Substitutions in a minibinder against an Enterococcus YopX domain-containing protein

The target is a YopX protein domain-containing protein from Enterococcus.

Target sequence: MIPNFKAWDKYHEMIVSIISIDFENKIAYVEQENGDRYDIHFDNLIFLQSTGLKDKNGVEIFEGDIVKVSVHNGFDYYDNEVCVVRKSRFHSGLVCINPNNDMECRIFNQDVLEDYQYEVIGNIYENPELLEVE

Starting binder sequence: NDGYSEEEKEMILILVIEVIEQRARQQGVSDEETETLVELARENPVLMMKALGLTESDLEAFQ

Computed backbone of the complex, before any changes:
């Protein structure tokens, strides 16, 4: 199965998959989860990068995802900490950022570093309430 | 499995980045949007080639 790129459709307020991109008109042809397809202008899209990695449930982790991070090793202690996947401020690539203290946690392949576990629980566009205190 | 070797994917990546930057410059796409599209191409160059409507013939002509 070939994955599609994803974007946030600001006009329809939903995540869409990118089918094709037309630079001449600055539009993308996109598909909603229900299968509806339409053209939408770049101004109404936020393109979302993939980490290329999956969470503990096999869910691919994308920019803007809200993830629970658990790490227990002598250097990093996260216990189901709620973080946002965003572009790093210090290097290229995507990281988990704790919204309460802006600390970055790198995203590792769980098959290689088993001390790190991630669970996608939503995204900042559909589930902004997950970042609220308490 | 997309059916391309790692060497072929590197050539595809070079092609798609050149196309993105050229088309973005011609159509006045912002540097920020262009960079995002380039990073998507790094993520999956074969998928970006398909999204841009580029074919095997385009890849062969580029090489």
């Amino acid at each position: 199965m070939i994955p599609n790129f994803k974007a946030w459709d600001k006009y329809h307020e939903m995540i869409v998959s990118i089918i094709s991109i037309d630079f001449e008109n600055k539009i993308a042809y996109v598909e909603q989860e229900n299968g509806d397809r339409y053209d939408i202008h770049f101004d109404n899209l936020i393109f979302l990068q993939s980490t290329g990695l999956k969470d503990k449930n096999g869910v691919e982790i994308f920019e803007g995802d809200i993830v629970k991070v658990s790490v227990h090793n002598g250097f990093d202690y996260y216990d189901n900490e709620v973080c946002v996947v965003r572009k790093s401020r210090f290097h290229s690539g995507l990281v988990c950022i704790n919204p309460n203290n802006d600390m970055e946690c790198r995203i590792f392949n769980q098959d290689v570093l088993e001390d790190y576990q991630y669970e996608v629980i939503g995204n900042i566009y559909e589930n902004p309430e997950l970042l609220e205190v308490e | 499995n997309d059916g391309y070797s790692e060497e072929e994917k590197e050539m595809i990546l070079i092609l798609v980045i050149e196309v993105i930057e050229q088309r973005a410059r011609q159509q006045g796409v912002s540097d920020e949007e262009t960079e995002t599209l380039v990073e998507l191409a790094r993520e999956n160059p074969v998928l970006m080639m398909k999204a841009l409507g580029l074919t095997e013939s385009d890849l062969e002509a580029f090489q």

All structures and changes in binding described here are predicted, not measured.

1. Ile14Val leaves the modelled interface essentially unchanged. Neither side chain at this helix 1 position holds a steady contact with the target, and a new contact between binder Leu52 and target Ile21 brings no evident benefit. The starting design remains the parent sequence, on which the next variant is built.

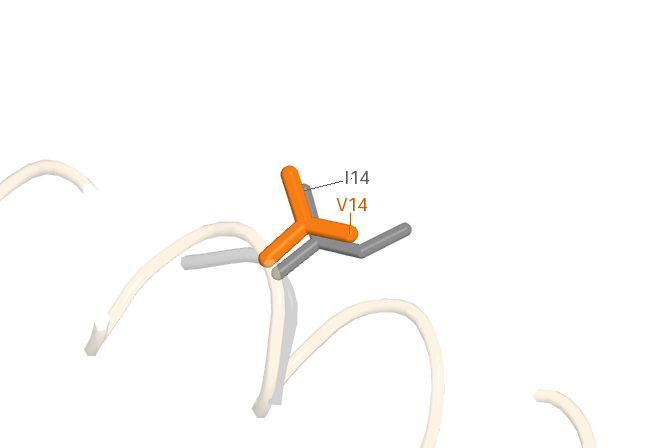
Ile14Val, with the old side chain in gray and the new in orange; target residues, blue in close-ups, are too distant to appear here. Here and below, any dashes link polar atoms that lie close in one sampled model; only those that persist from model to model count as bonds in the text.

2. With Thr36Val, the modelled interface holds level. Both residues pack from helix 2 against target Phe47. They are similar in shape, so the threonine hydroxyl appears dispensable in this background. The parent sequence keeps Thr36.

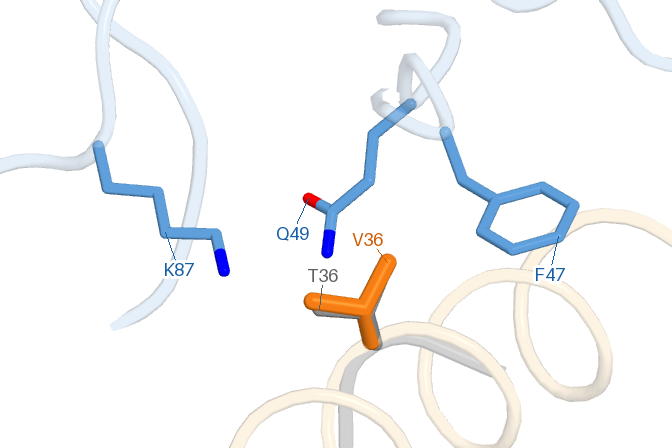
Thr36Val beside target Phe47, Gln49 and Lys87.

3. Asn44Val makes the modelled interface deteriorate sharply and is dropped. Binder Asn44 rests on target Phe5 from the loop before helix 3, whereas the variant cannot be placed reliably on the target. Asparagine often supports turns and caps helices, roles that valine may be unable to fill.

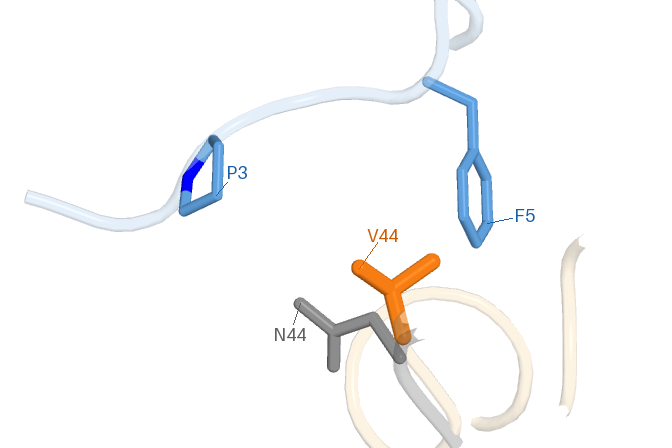
Asn44Val with target Pro3 and Phe5.

4. Under Leu40Gly/Leu47Phe, the modelled interface deteriorates. In the parent sequence, Leu40 touches target Phe5, Phe47 and Gln49, while Leu47 covers target Pro3, Asn4 and Phe5. The variant's position is uncertain. Glycine removes packing surface and phenylalanine adds bulk, so either could be responsible. Both leucines stay.

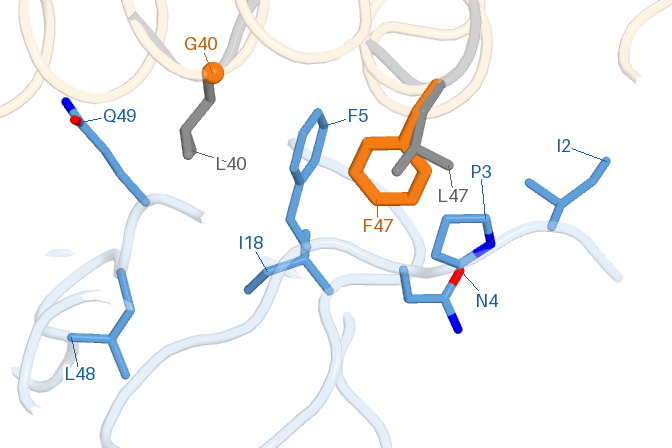
Leu40Gly/Leu47Phe near target Pro3, Asn4, Phe5 and Gln49.

5. Met48Tyr causes a large deterioration of the modelled interface. The helix 3 methionine lies against target Phe5 and Ile21, and with tyrosine no dependable binding arrangement emerges. A rigid ring with a polar tip may fit this hydrophobic patch less well than a flexible chain. Methionine is retained.

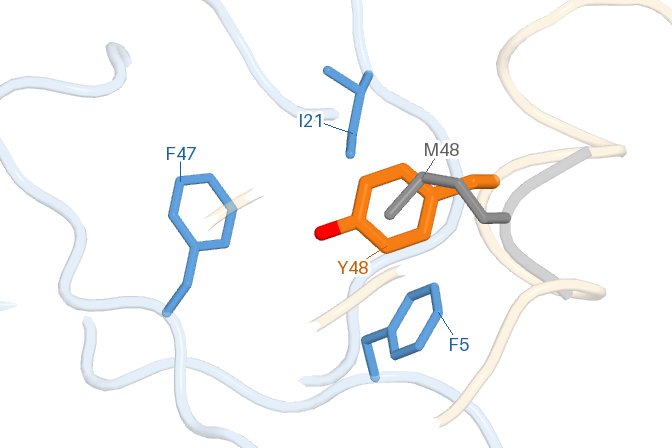
Met48Tyr among target Phe5, Ile21 and Phe47.

6. After Leu37Phe/Glu39Lys, the modelled interface deteriorates greatly, and the pair is discarded. Binder Leu37 contacts target Phe23 and Phe47, and binder Glu39 meets target Gln49. The variant has no trustworthy placement. Crowding between the rings and the charge reversal are both plausible causes.

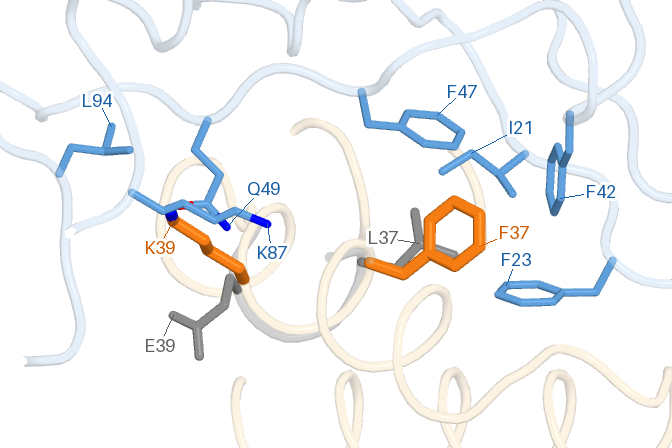
Leu37Phe/Glu39Lys facing target Phe23, Phe42, Phe47 and Gln49.

7. With Glu56Leu, the modelled interface improves greatly, and this variant becomes the parent sequence. Neither residue at this helix 4 position steadily touches the target. Elsewhere, binder Thr36 gains a hydrogen bond to target Lys87, and binder Gln27 and Leu52 gain packing on target Lys26 and Ile21, respectively. Binder Gly28 and Val29 lose their contacts with target Lys26, and binder Leu40 leaves target Phe47. The effect seems indirect, perhaps arising from how the binder's helices settle together.

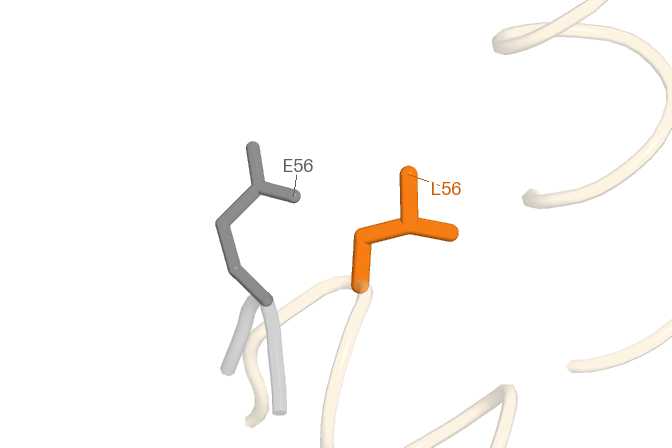
Glu56Leu, with no target residue near enough to draw.

8. Glu33Tyr/Glu39Tyr makes the modelled interface deteriorate severely and is set aside. The two helix 2 glutamates lie against target Phe47 and Gln49, respectively, while the variant's contacts cannot be assigned with confidence. Added bulk or lost negative charge may matter. Glu39 has again changed alongside another binder residue, so its own contribution is unresolved.

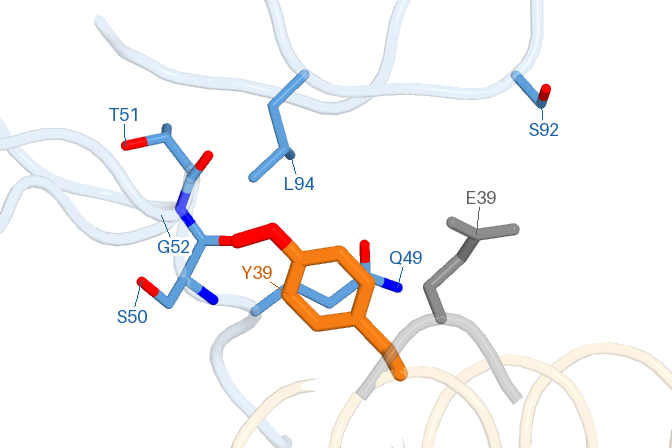
Glu39Tyr near target Gln49, Ser50, Thr51 and Gly52.

9. Following Gln27Gly, the modelled interface deteriorates. At the end of helix 1, glutamine packs against target Phe23, Glu24 and Lys26 and makes a backbone hydrogen bond to that lysine. Glycine only grazes Phe23 and Lys26, and other contacts shift in both directions. Lost side-chain packing and a looser helix end are likely costs. The parent sequence stands.

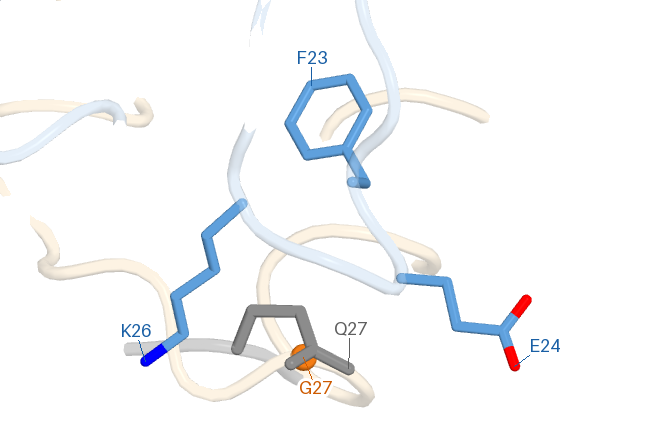
Gln27Gly beside target Phe23, Glu24 and Lys26.

10. Gln27Lys improves the modelled interface and enters the parent sequence. Lysine keeps the packing against target Glu24 and Lys26 and adds a salt bridge to Glu24. This charge pairing apparently outweighs the loss of the backbone hydrogen bond and of the contact with target Phe23.

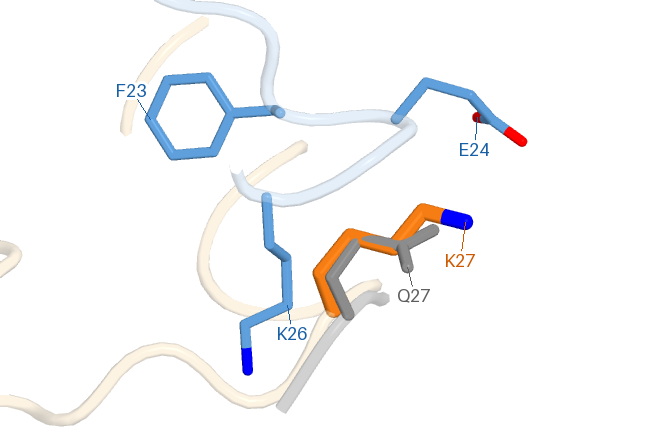
Gln27Lys beside target Phe23, Glu24 and Lys26.

11. Lys27Gln/Glu33Ile leaves the modelled interface about the same. Glutamine trades the salt bridge for its earlier contact with target Phe23 and backbone hydrogen bond to target Lys26. Isoleucine packs against target Phe42, which the glutamate only brushes, and binder Ile20 and Ala24 gain packing on target Phe23. These gains may offset the lost charge pair, but the substitutions are not separated here. The parent sequence keeps Lys27 and Glu33.

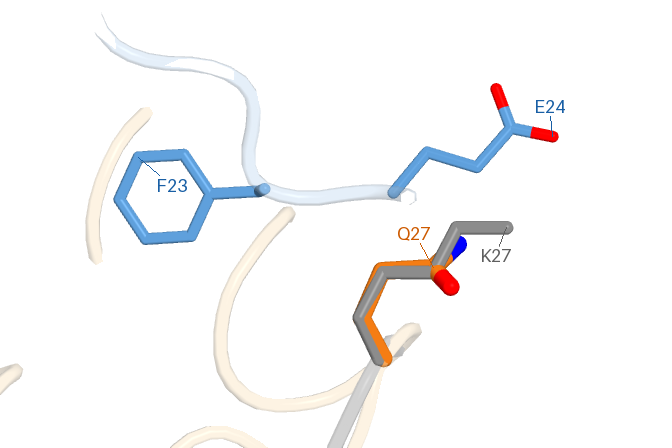
Lys27Gln with target Phe23 and Glu24.

12. With Asn44Thr/Leu47Pro, the modelled interface deteriorates sharply. Both original residues touch target Phe5, the leucine also reaching target Asn4, and the variant finds no convincing position. Proline may distort helix 3, while threonine could disturb the preceding loop, as suspected for valine. Neither is kept.

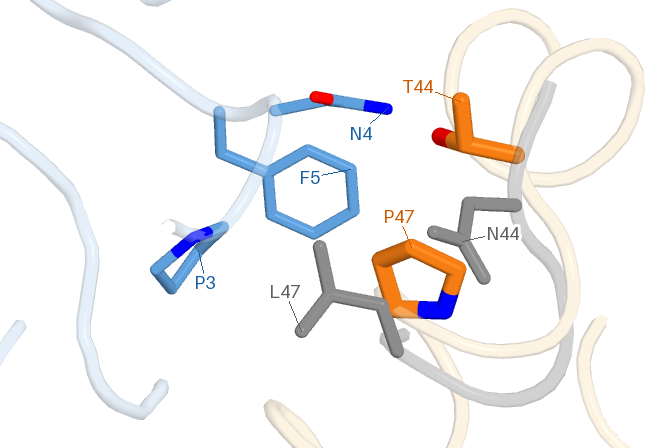
Asn44Thr/Leu47Pro alongside target Pro3, Asn4 and Phe5.

13. Asn44Ile brings a large deterioration of the modelled interface and is rejected. Where asparagine contacts target Phe5, isoleucine leaves the complex poorly defined. Like valine and threonine, it branches next to the backbone, which could restrict the loop's shape.

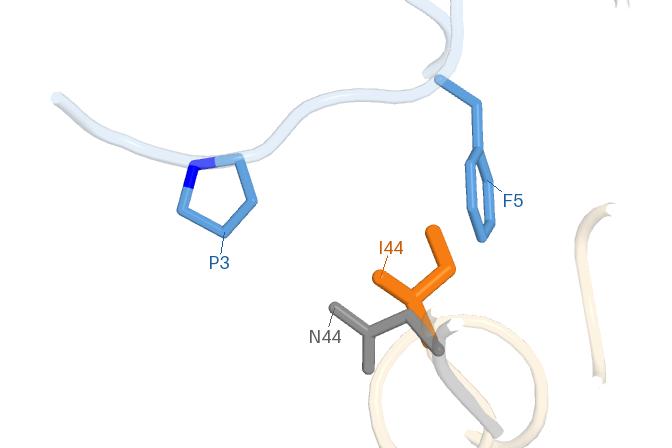
Asn44Ile with target Pro3 and Phe5.

14. After Thr36Gln, the modelled interface deteriorates severely. Threonine packs against target Phe47, Leu48 and Gln49 and hydrogen-bonds to target Lys87. Glutamine retains only Phe47, adding a hydrogen bond to its backbone, while binder Glu33 comes close to the like-charged target Asp43. Given the earlier tolerance of valine, this site seems to suit a compact side chain. Threonine stays.

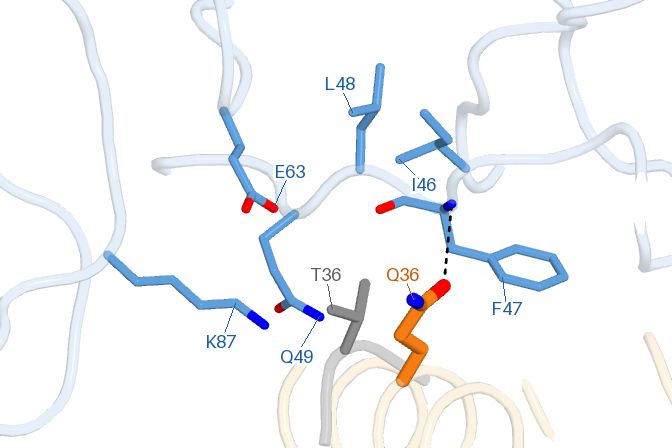
Thr36Gln among target Phe47, Leu48, Gln49 and Lys87.

15. Asn44Leu makes the modelled interface deteriorate greatly and is not adopted. No reliable arrangement replaces the one in which asparagine meets target Phe5. Leucine branches farther from the backbone, so branching position cannot explain all the results here. A role for asparagine's polar amide or backbone preferences fits them better.

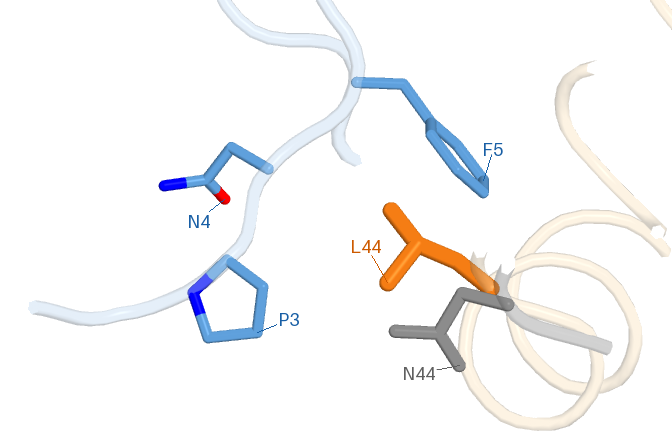
Asn44Leu near target Pro3, Asn4 and Phe5.

16. With Glu18Tyr/Leu40Met, the modelled interface improves, and both substitutions join the parent sequence. Binder position 18 has no steady target contact before or after. At position 40, leucine touches target Phe5 and Gln49, whereas methionine spans target Phe5 and Phe47. Binder Glu32 also moves away from the like-charged target Glu63, although binder Thr36 loses target Leu48 and Gln49. Methionine's flexible reach between the rings could explain the gain, but an indirect contribution from tyrosine remains possible.

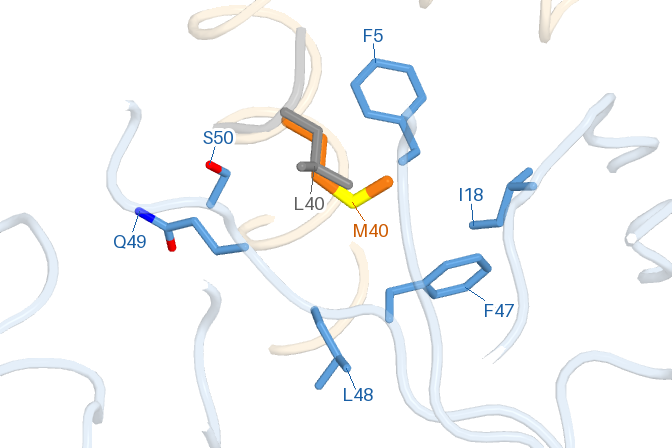
Leu40Met facing target Phe5, Phe47 and Gln49.

17. Ile20Glu causes the modelled interface to deteriorate sharply and is discarded. The helix 1 isoleucine only skims target Phe23, yet the variant cannot be positioned with confidence. So light a contact does not explain the loss. A charge may be costly beside this hydrophobic surface, or may disturb the binder's own packing.

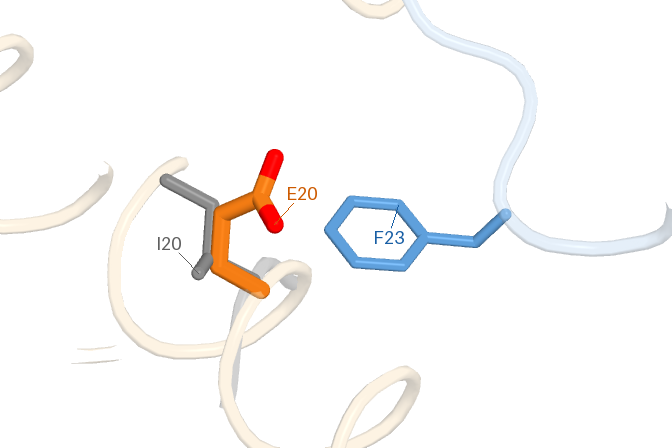
Ile20Glu next to target Phe23.

The best design is variant 16, which carries Glu18Tyr/Gln27Lys/Leu40Met/Glu56Leu. Its modelled interface is confidently predicted and greatly improved over the start.

Final binder sequence: NDGYSEEEKEMILILVIYVIEQRARQKGVSDEETETLVEMARENPVLMMKALGLTLSDLEAFQ

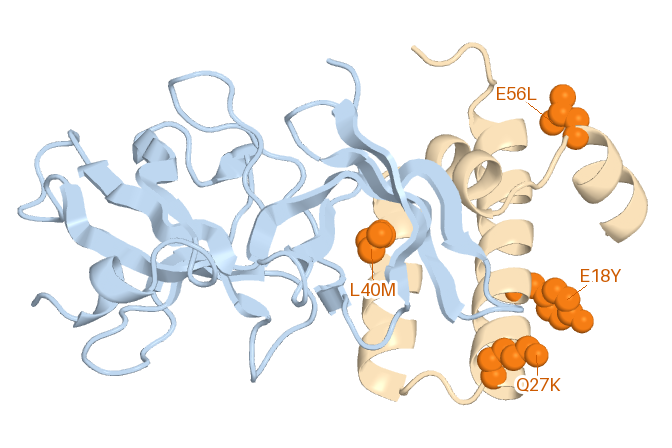
The final complex, with the target in pale blue, the binder in pale orange and side chains that differ from the start as orange spheres.

The predictions favor a binder that covers target Phe5, Ile21, Phe23, Phe42 and Phe47 with nonaromatic hydrophobic side chains. Binder Val29, Leu37, Met40, Leu47, Met48 and Leu52 supply these, and binder Ala51 makes a backbone-to-backbone hydrogen bond with target Ile21. Around this patch, the models favor lysine at binder position 27 to pair with target Glu24, a compact residue at 36 against target Phe47, and asparagine in the loop at 44. Away from the contact surface, leucine is strongly preferred to glutamate at binder position 56. Binder Met40 and Tyr18 are supported only as a pair.

In the binder, the predictions argue against branched hydrophobic residues at 44, tyrosine at 48, glutamine at 36, glycine at 27 and glutamate at 20. Leu40Gly/Leu47Phe, Leu37Phe/Glu39Lys, Glu33Tyr/Glu39Tyr and Asn44Thr/Leu47Pro are disfavored as combinations. Although the target surface is rich in phenylalanine, every variant that adds an aromatic ring at a contacting position makes the modelled interface deteriorate, with only Met48Tyr testing such a change alone.